Interviewer: A glutamate near the end of SycN, a type III secretion chaperone from Betaproteobacteria, meets both chains of our antibody Fv.

The target is: MSNGYADIALAEFCQRNRLPELRFDSQGLCHLLLDGDLPVTLRNVPQRQRVTVIVQVQPQLPDHPSRAWLEASLSAALNPMLDDQPGLGWHPEMGVVAYAHLDQSPDTAAQLETTLAQLAEWVRDWRETHAR

The starting design is: VH: QVQLQQSDAELVKPGASVKISCKASGYNFTNNAMHWAKQKPEQGLEWIGYINPYTGGTKYNEKFKGKATLTADKSSSTAYMQLNSLTSEDSAVYFCKRNSKNHWGQGTTLTVSS VL: DIQMTQSPASLSVSVGETVTITCRASENIFAMLAWYQQKQGKSPQLLVYAASMLADGVPSRFSGSGSGTQYSLKINSLQSEDFGSYYCQHSLSRPETFGGGTRLEIK

Predicted complex (target, then binder):
Amino acid sequence: MSNGYADIALAEFCQRNRLPELRFDSQGLCHLLLDGDLPVTLRNVPQRQRVTVIVQVQPQLPDHPSRAWLEASLSAALNPMLDDQPGLGWHPEMGVVAYAHLDQSPDTAAQLETTLAQLAEWVRDWRETHAR
Amino acid sequence: QVQLQQSDAELVKPGASVKISCKASGYNFTNNAMHWAKQKPEQGLEWIGYINPYTGGTKYNEKFKGKATLTADKSSSTAYMQLNSLTSEDSAVYFCKRNSKNHWGQGTTLTVSS
Amino acid sequence: DIQMTQSPASLSVSVGETVTITCRASENIFAMLAWYQQKQGKSPQLLVYAASMLADGVPSRFSGSGSGTQYSLKINSLQSEDFGSYYCQHSLSRPETFGGGTRLEIK
């Protein structure tokens, strides 16, 4: 049942957005590129009955991050602990990423679309404000 | 309580310049881009551009390059938009807004009259 | 640039009626769409973000829906304070263009 929600949600997302039928790979990942400059990774975590939406904020850490950048990034990293979204983190292959978890439900497809929209908007705000 | 307080309405002659202010309170000014929009009477809204208040970096709608200049003063938490070489086509209400969090100033009416 | 086509341009309705306003994008905007209400002489106020999420303090009689290029704002059981102008805006790319607006008037 829980794997079905993630697969159904991805299929419905693709249909709503007239995308080719995307699928999760053997590692539970699905990649797409929004508007040519927002790399998105969807992660299916079947053992937790969750899907994680991941948007690349930037490909590399700043070489010499400002205090403002550090304070903003560390504050955003606390969002999940405070039951807020998105979280922020660093991954050696994906770069600086913003992420949000989706709860399993029959509404997962609608939640995927709205969550991605919110995350993409958050990342665009970040890029406008926190260049380094 | 987030608040964006814009400067008072302006009545100016063609060819002049005007500087509209937007004073922010209730949030971290330097961590949020400030956007500006134009609304002509009887018409819709146009996005002008934004400023990064920390770096001073800007991005403009091509229609407004050369017309609008955006600046910010971190110490007073105030963003500014200067409009140059005014014509009657610049008569409009101008709004500042906080990035995608969508708090708007009250608007500043500019009337360019010969 | 992404063009936003909003309809109708104006609508005359009575209190208690249900209204639907539509907004069409010239290309897929992935639900990166906001709806604003603007009363005469006032600034726009956010109603809906991410196509379907109500902003804080917005009454539940407002709802947003849609995906891809087609989006709608619905107002159930219209109240006297709901009259004014309504605008959509995409946030996918720059410039972030607005729809032409819908003026909602008392019949």

How is that glutamate held?

Designer: Glu128 hydrogen-bonds to VH His35, rests against VH Tyr50 and forms a salt bridge with VL Arg94. Numbering is sequential along each chain, and residues without VH or VL belong to the target. All structures and outcomes here are computed predictions about the interface, not measurements.

Interviewer: What happens with VH Y50M and VL Y49W/R94L?

Designer: VH Tyr50 and VL Arg94 hold Glu128, while VL Tyr49 touches Gln118. Predicted affinity is far lower than at the start, and no reliable binding pose emerges. Losing partners of Glu128 is a plausible cause.

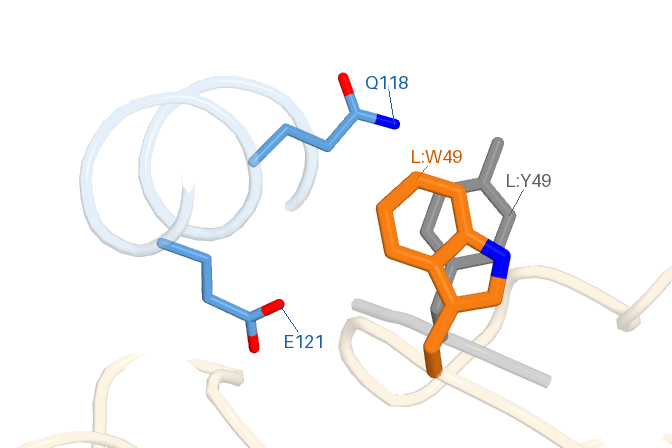
VL Y49W near Gln118 and Glu121, with the old side chain gray, the new one orange and target residues blue. Each close-up shows one of several predicted models, with close polar atoms joined by dashes; the description keeps to bonds found in a majority of the models.

Interviewer: And VH N31L/N99A with VL S93R?

Designer: VH Asn31 touches His130, VH Asn99 lies against Asp125, and VL Ser93 grazes Asp35. This mutant ranks far lower. Its placement is uncertain, so contacts cannot identify the cause.

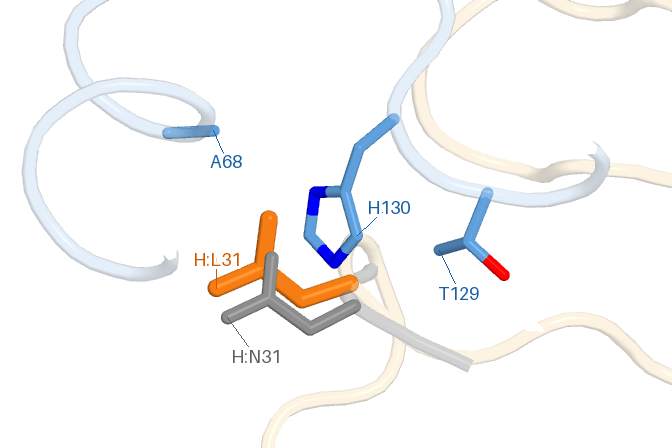
VH N31L near Thr129 and His130, overlaid on the earlier pose.

Interviewer: What about VH A33S/H35W with VL L92M?

Designer: VH Ala33 and VH His35 meet Glu128, and the alanine also hydrogen-bonds to Thr129. VL Leu92 touches Asp35 and makes a backbone hydrogen bond to Arg124. The combination is predicted to be very damaging, leaving no dependable pose. Tryptophan may be too bulky beside Glu128.

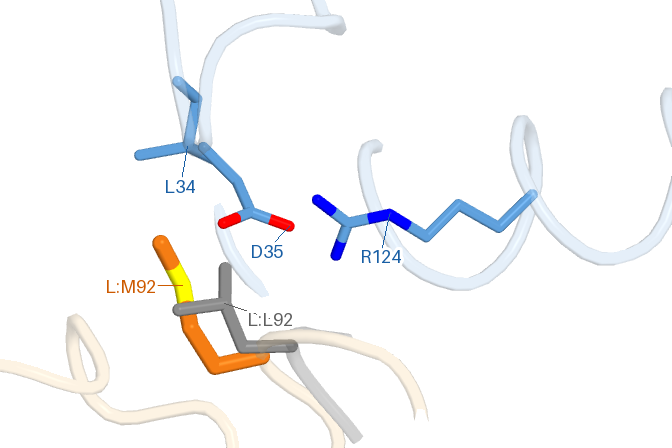
VL L92M beside Leu34, Asp35 and Arg124.

Interviewer: Suppose VL L92M comes with VH Y54F instead?

Designer: VH Tyr54 lies against Ser66 and Ala68. The pair ranks about level, so the starting design stays. VH Phe54 has no steady contact, while VL Met92 keeps the leucine's contacts and adds Leu34. That points to the VH replacements as the previous mutant's problem.

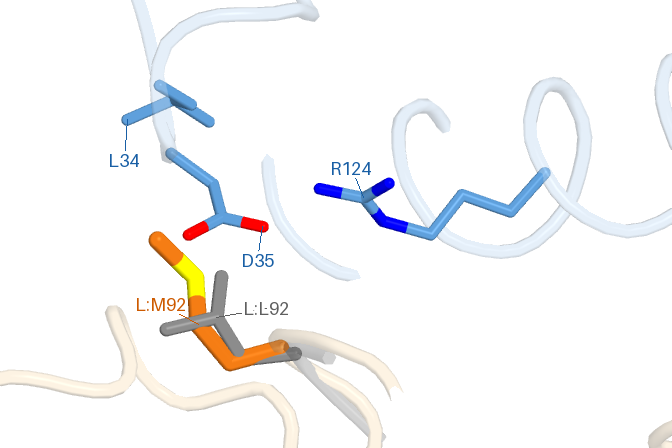
VL L92M with Leu34, Asp35 and Arg124.

Interviewer: How does VL N28M/F30I fare?

Designer: VL Asn28 hydrogen-bonds to the side chain and backbone of Asn17, and VL Phe30 covers Asn17 and Leu34. The mutant underperforms in silico. VL Met28 touches Asn17 and Arg18, and VL Ile30 touches Phe13 and Asn17. This packing probably cannot repay the lost hydrogen bonds.

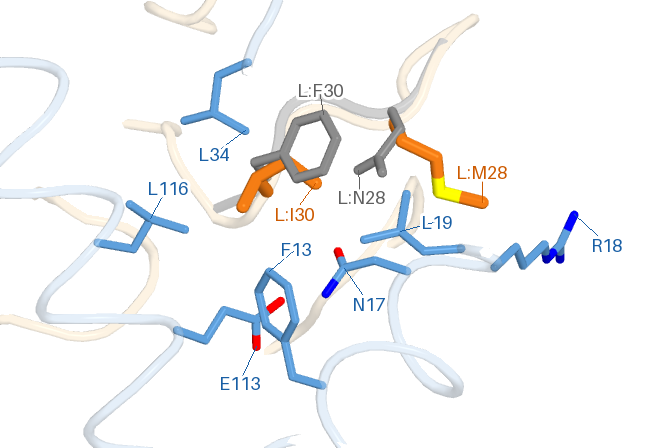
VL N28M/F30I around Phe13, Asn17, Arg18 and Leu34.

Interviewer: And VH N31L/Y50H with VL S91K?

Designer: The VH residues touch His130 and Glu128, and VL Ser91 hydrogen-bonds to Glu121. Predicted affinity is much lower, with the pose unresolved. Lysine complements glutamate in charge but may not fit a serine's space, and the VH replacements could also contribute.

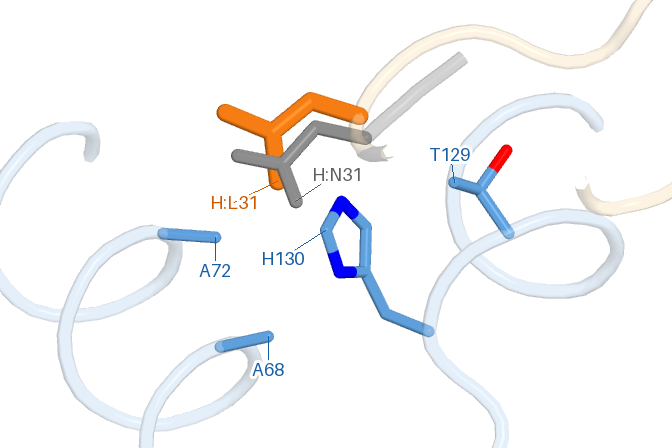
VH N31L near Ala68, Thr129 and His130, overlaid on the earlier pose.

Interviewer: What does VH N52L with VL S52N do?

Designer: VH Asn52 hydrogen-bonds to the backbone of Glu128 and Thr129, while VL Ser52 only brushes Thr114. The pair ranks far lower and cannot be placed reliably. Leucine's side chain cannot make those bonds, which is the likelier explanation.

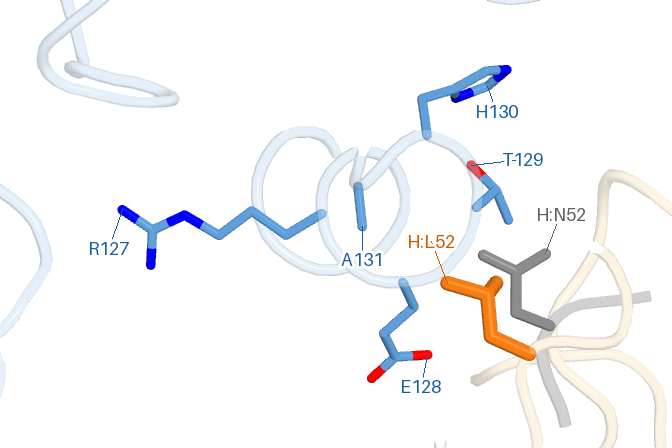
VH N52L beside Glu128 and Thr129.

Interviewer: How about VH N31S/N32A with VL A31V?

Designer: VH Asn31 rests on His130, VH Asn32 grazes Thr129, and VL Ala31 touches Glu113. Predicted affinity is higher, making this the best design so far. Both new VH residues only skim the target, and VL Val31 still meets Glu113. VL Leu92 gains Leu34, while VL Met53 loses Thr114 and VL Ser67 loses Arg16. These shifts do not clearly explain the gain.

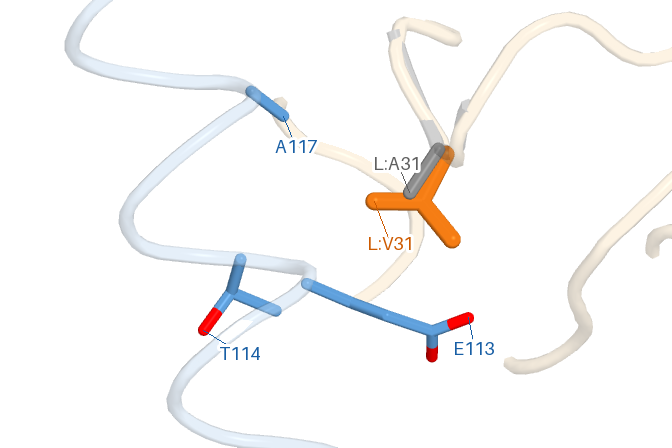
VL A31V near Glu113, Thr114 and Ala117.

Interviewer: From there, what about VH A32N/G57V with VL M32L?

Designer: VH Ala32 brushes Thr129, VH Gly57 has no steady contact, and VL Met32 spans Ala117, Ala120 and Glu121. The mutant ranks far below the best design so far. The VH contacts are unchanged, but VL Leu32 loses Glu121. Branched leucine may follow this helix less well than flexible methionine, though its effect is not isolated.

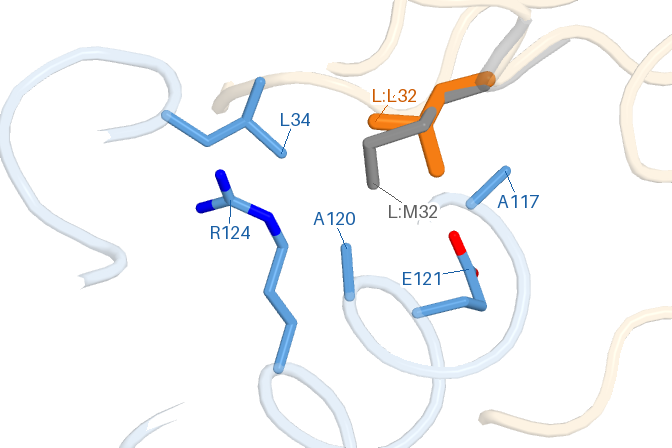
VL M32L against Ala117, Ala120 and Glu121.

Interviewer: And VH Y54G with VL V31A/M32L?

Designer: VH Tyr54 touches Ser66 and Ala68, VL Val31 meets Glu113, and VL Met32 lies along the helix. Predicted affinity is lower. VH Gly54 loses the tyrosine's contacts, VL Ala31 keeps Glu113, and the Thr114 and Arg16 contacts return. VL Leu32 retains Glu121 here, so losing that contact cannot explain both leucine mutants.

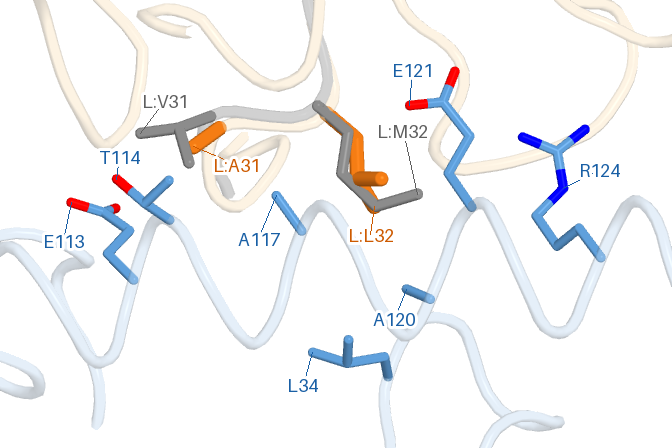
VL V31A/M32L near Glu113, Ala117, Ala120 and Glu121.

Interviewer: What does VL V31A do alone?

Designer: The valine touches Glu113. Its replacement is predicted to be tolerated, with no clear gain, so valine stays. Alanine keeps Glu113, while VL Ser67 regains Arg16 and VL Leu92 loses Leu34. The earlier improvement therefore probably comes from VH N31S/N32A.

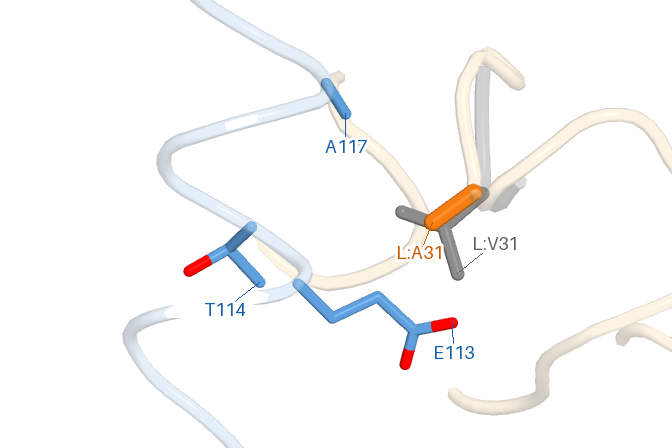
VL V31A beside Glu113, Thr114 and Ala117.

Interviewer: And VL E96L?

Designer: VL Glu96 sits near Glu128 in the starting design but has no steady contact in the best design so far. The mutant outperforms in silico and is carried forward. Leucine makes no steady contact either, so the benefit may come from removing a negative charge near an acidic surface.

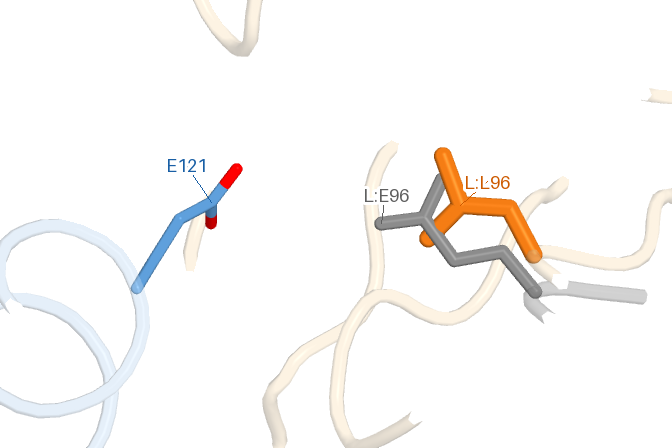
VL E96L with Glu121.

Interviewer: What about VH Y50K with VL R94Q?

Designer: Both original residues hold Glu128, although the arginine also sits near the like-charged Arg124. Predicted affinity is far lower, without a trustworthy pose. Any relief of repulsion seems outweighed by losing the aromatic packing, the salt bridge or both.

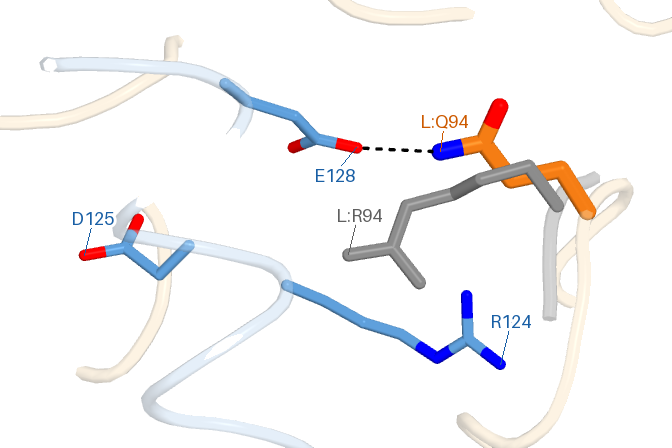
VL R94Q near Arg124, Asp125 and Glu128.

Interviewer: How does VH A32L with VL N28D/A50M fare?

Designer: VH Ala32 skims Thr129, VL Asn28 hydrogen-bonds to Asn17, and VL Ala50 grazes Thr114, Ala117 and Gln118. The mutant underperforms badly in silico, and its pose is uncertain. Larger side chains may crowd spaces that suit alanine.

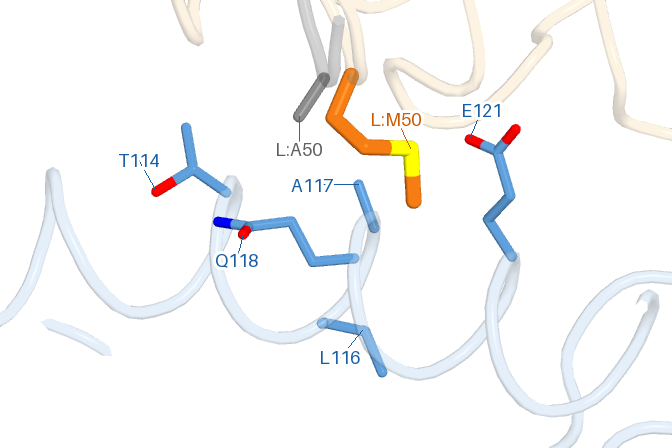
VL A50M near Thr114, Ala117 and Gln118, overlaid on the earlier pose.

Interviewer: And VH G57E with VL V31A?

Designer: VH Gly57 has no lasting contact, and VL Val31 touches Glu113. The pair is predicted to be advantageous and becomes the best design so far. VL Ala31 keeps Glu113 and VL Ser67 regains Arg16. The earlier neutrality of VL V31A suggests that VH Glu57 matters, but it has no steady contact to explain why.

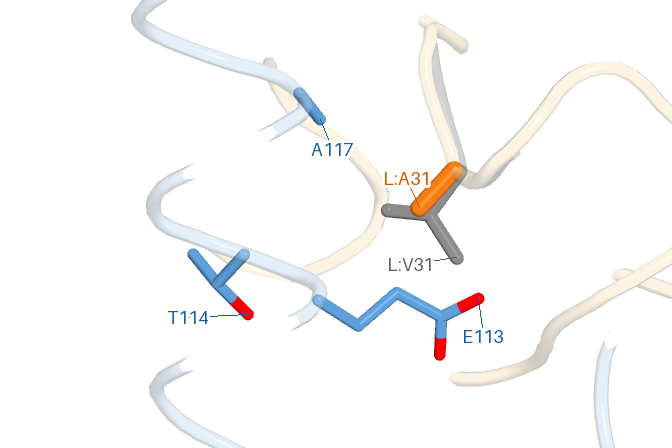
VL V31A with Glu113, Thr114 and Ala117.

Interviewer: What about VH A33R/K101D with VL S91Y?

Designer: VH Ala33 now just brushes Glu128 and Thr129, VH Lys101 has no stable contact, and VL Ser91 hydrogen-bonds to Glu121. This mutant ranks far lower, with no reliable placement. Arginine and tyrosine may overfill their positions, and aspartate adds negative charge to a binder facing an acidic helix.

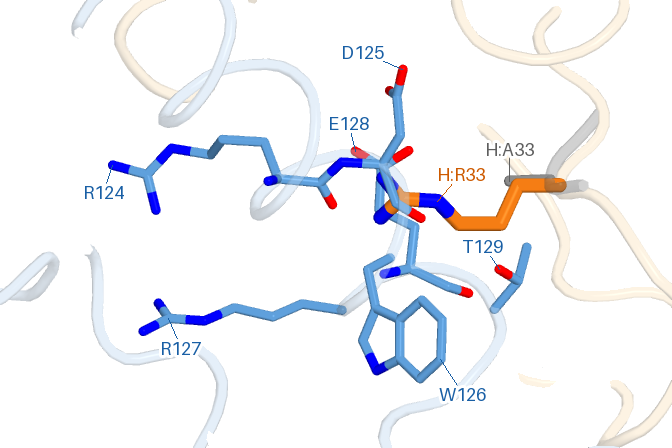
VH A33R near Asp125, Glu128 and Thr129, overlaid on the earlier pose.

Interviewer: Which design is best overall?

Designer: The one carrying VH N31S/N32A/G57E and VL E96L, which ranks far higher than the start.

Its sequence is: VH: QVQLQQSDAELVKPGASVKISCKASGYNFTSAAMHWAKQKPEQGLEWIGYINPYTGETKYNEKFKGKATLTADKSSSTAYMQLNSLTSEDSAVYFCKRNSKNHWGQGTTLTVSS VL: DIQMTQSPASLSVSVGETVTITCRASENIFAMLAWYQQKQGKSPQLLVYAASMLADGVPSRFSGSGSGTQYSLKINSLQSEDFGSYYCQHSLSRPLTFGGGTRLEIK

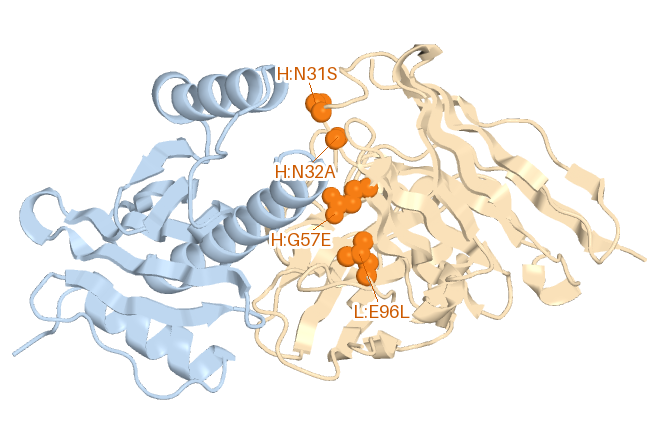
The final complex, with the target pale blue, the binder pale orange and side chains that differ from the start as orange spheres.

Interviewer: What does this target want from a binder?

Designer: The predictions favor keeping polar partners along its acidic helix: VH His35, VH Asn52 and positive VL Arg94 at Glu128, backed by aromatic VH Tyr50; VH Asn99 and VH Ser100 at Asp125; and small VL Ser91 at Glu121. They also favor flexible VL Met32 over Ala117 and Ala120, and the amide of VL Asn28 with the ring of VL Phe30 at Asn17. VL position 92 accepts leucine or methionine.

Predicted gains lie outside these main contacts: small residues at VH 31 and 32, probably glutamate at VH 57, and uncharged leucine at VL 96. The predictions argue against removing hydrogen-bonding side chains from the core or adding bulk at VH 33, VH 35, VL 50 and VL 91, though those warnings all rest on combined replacements.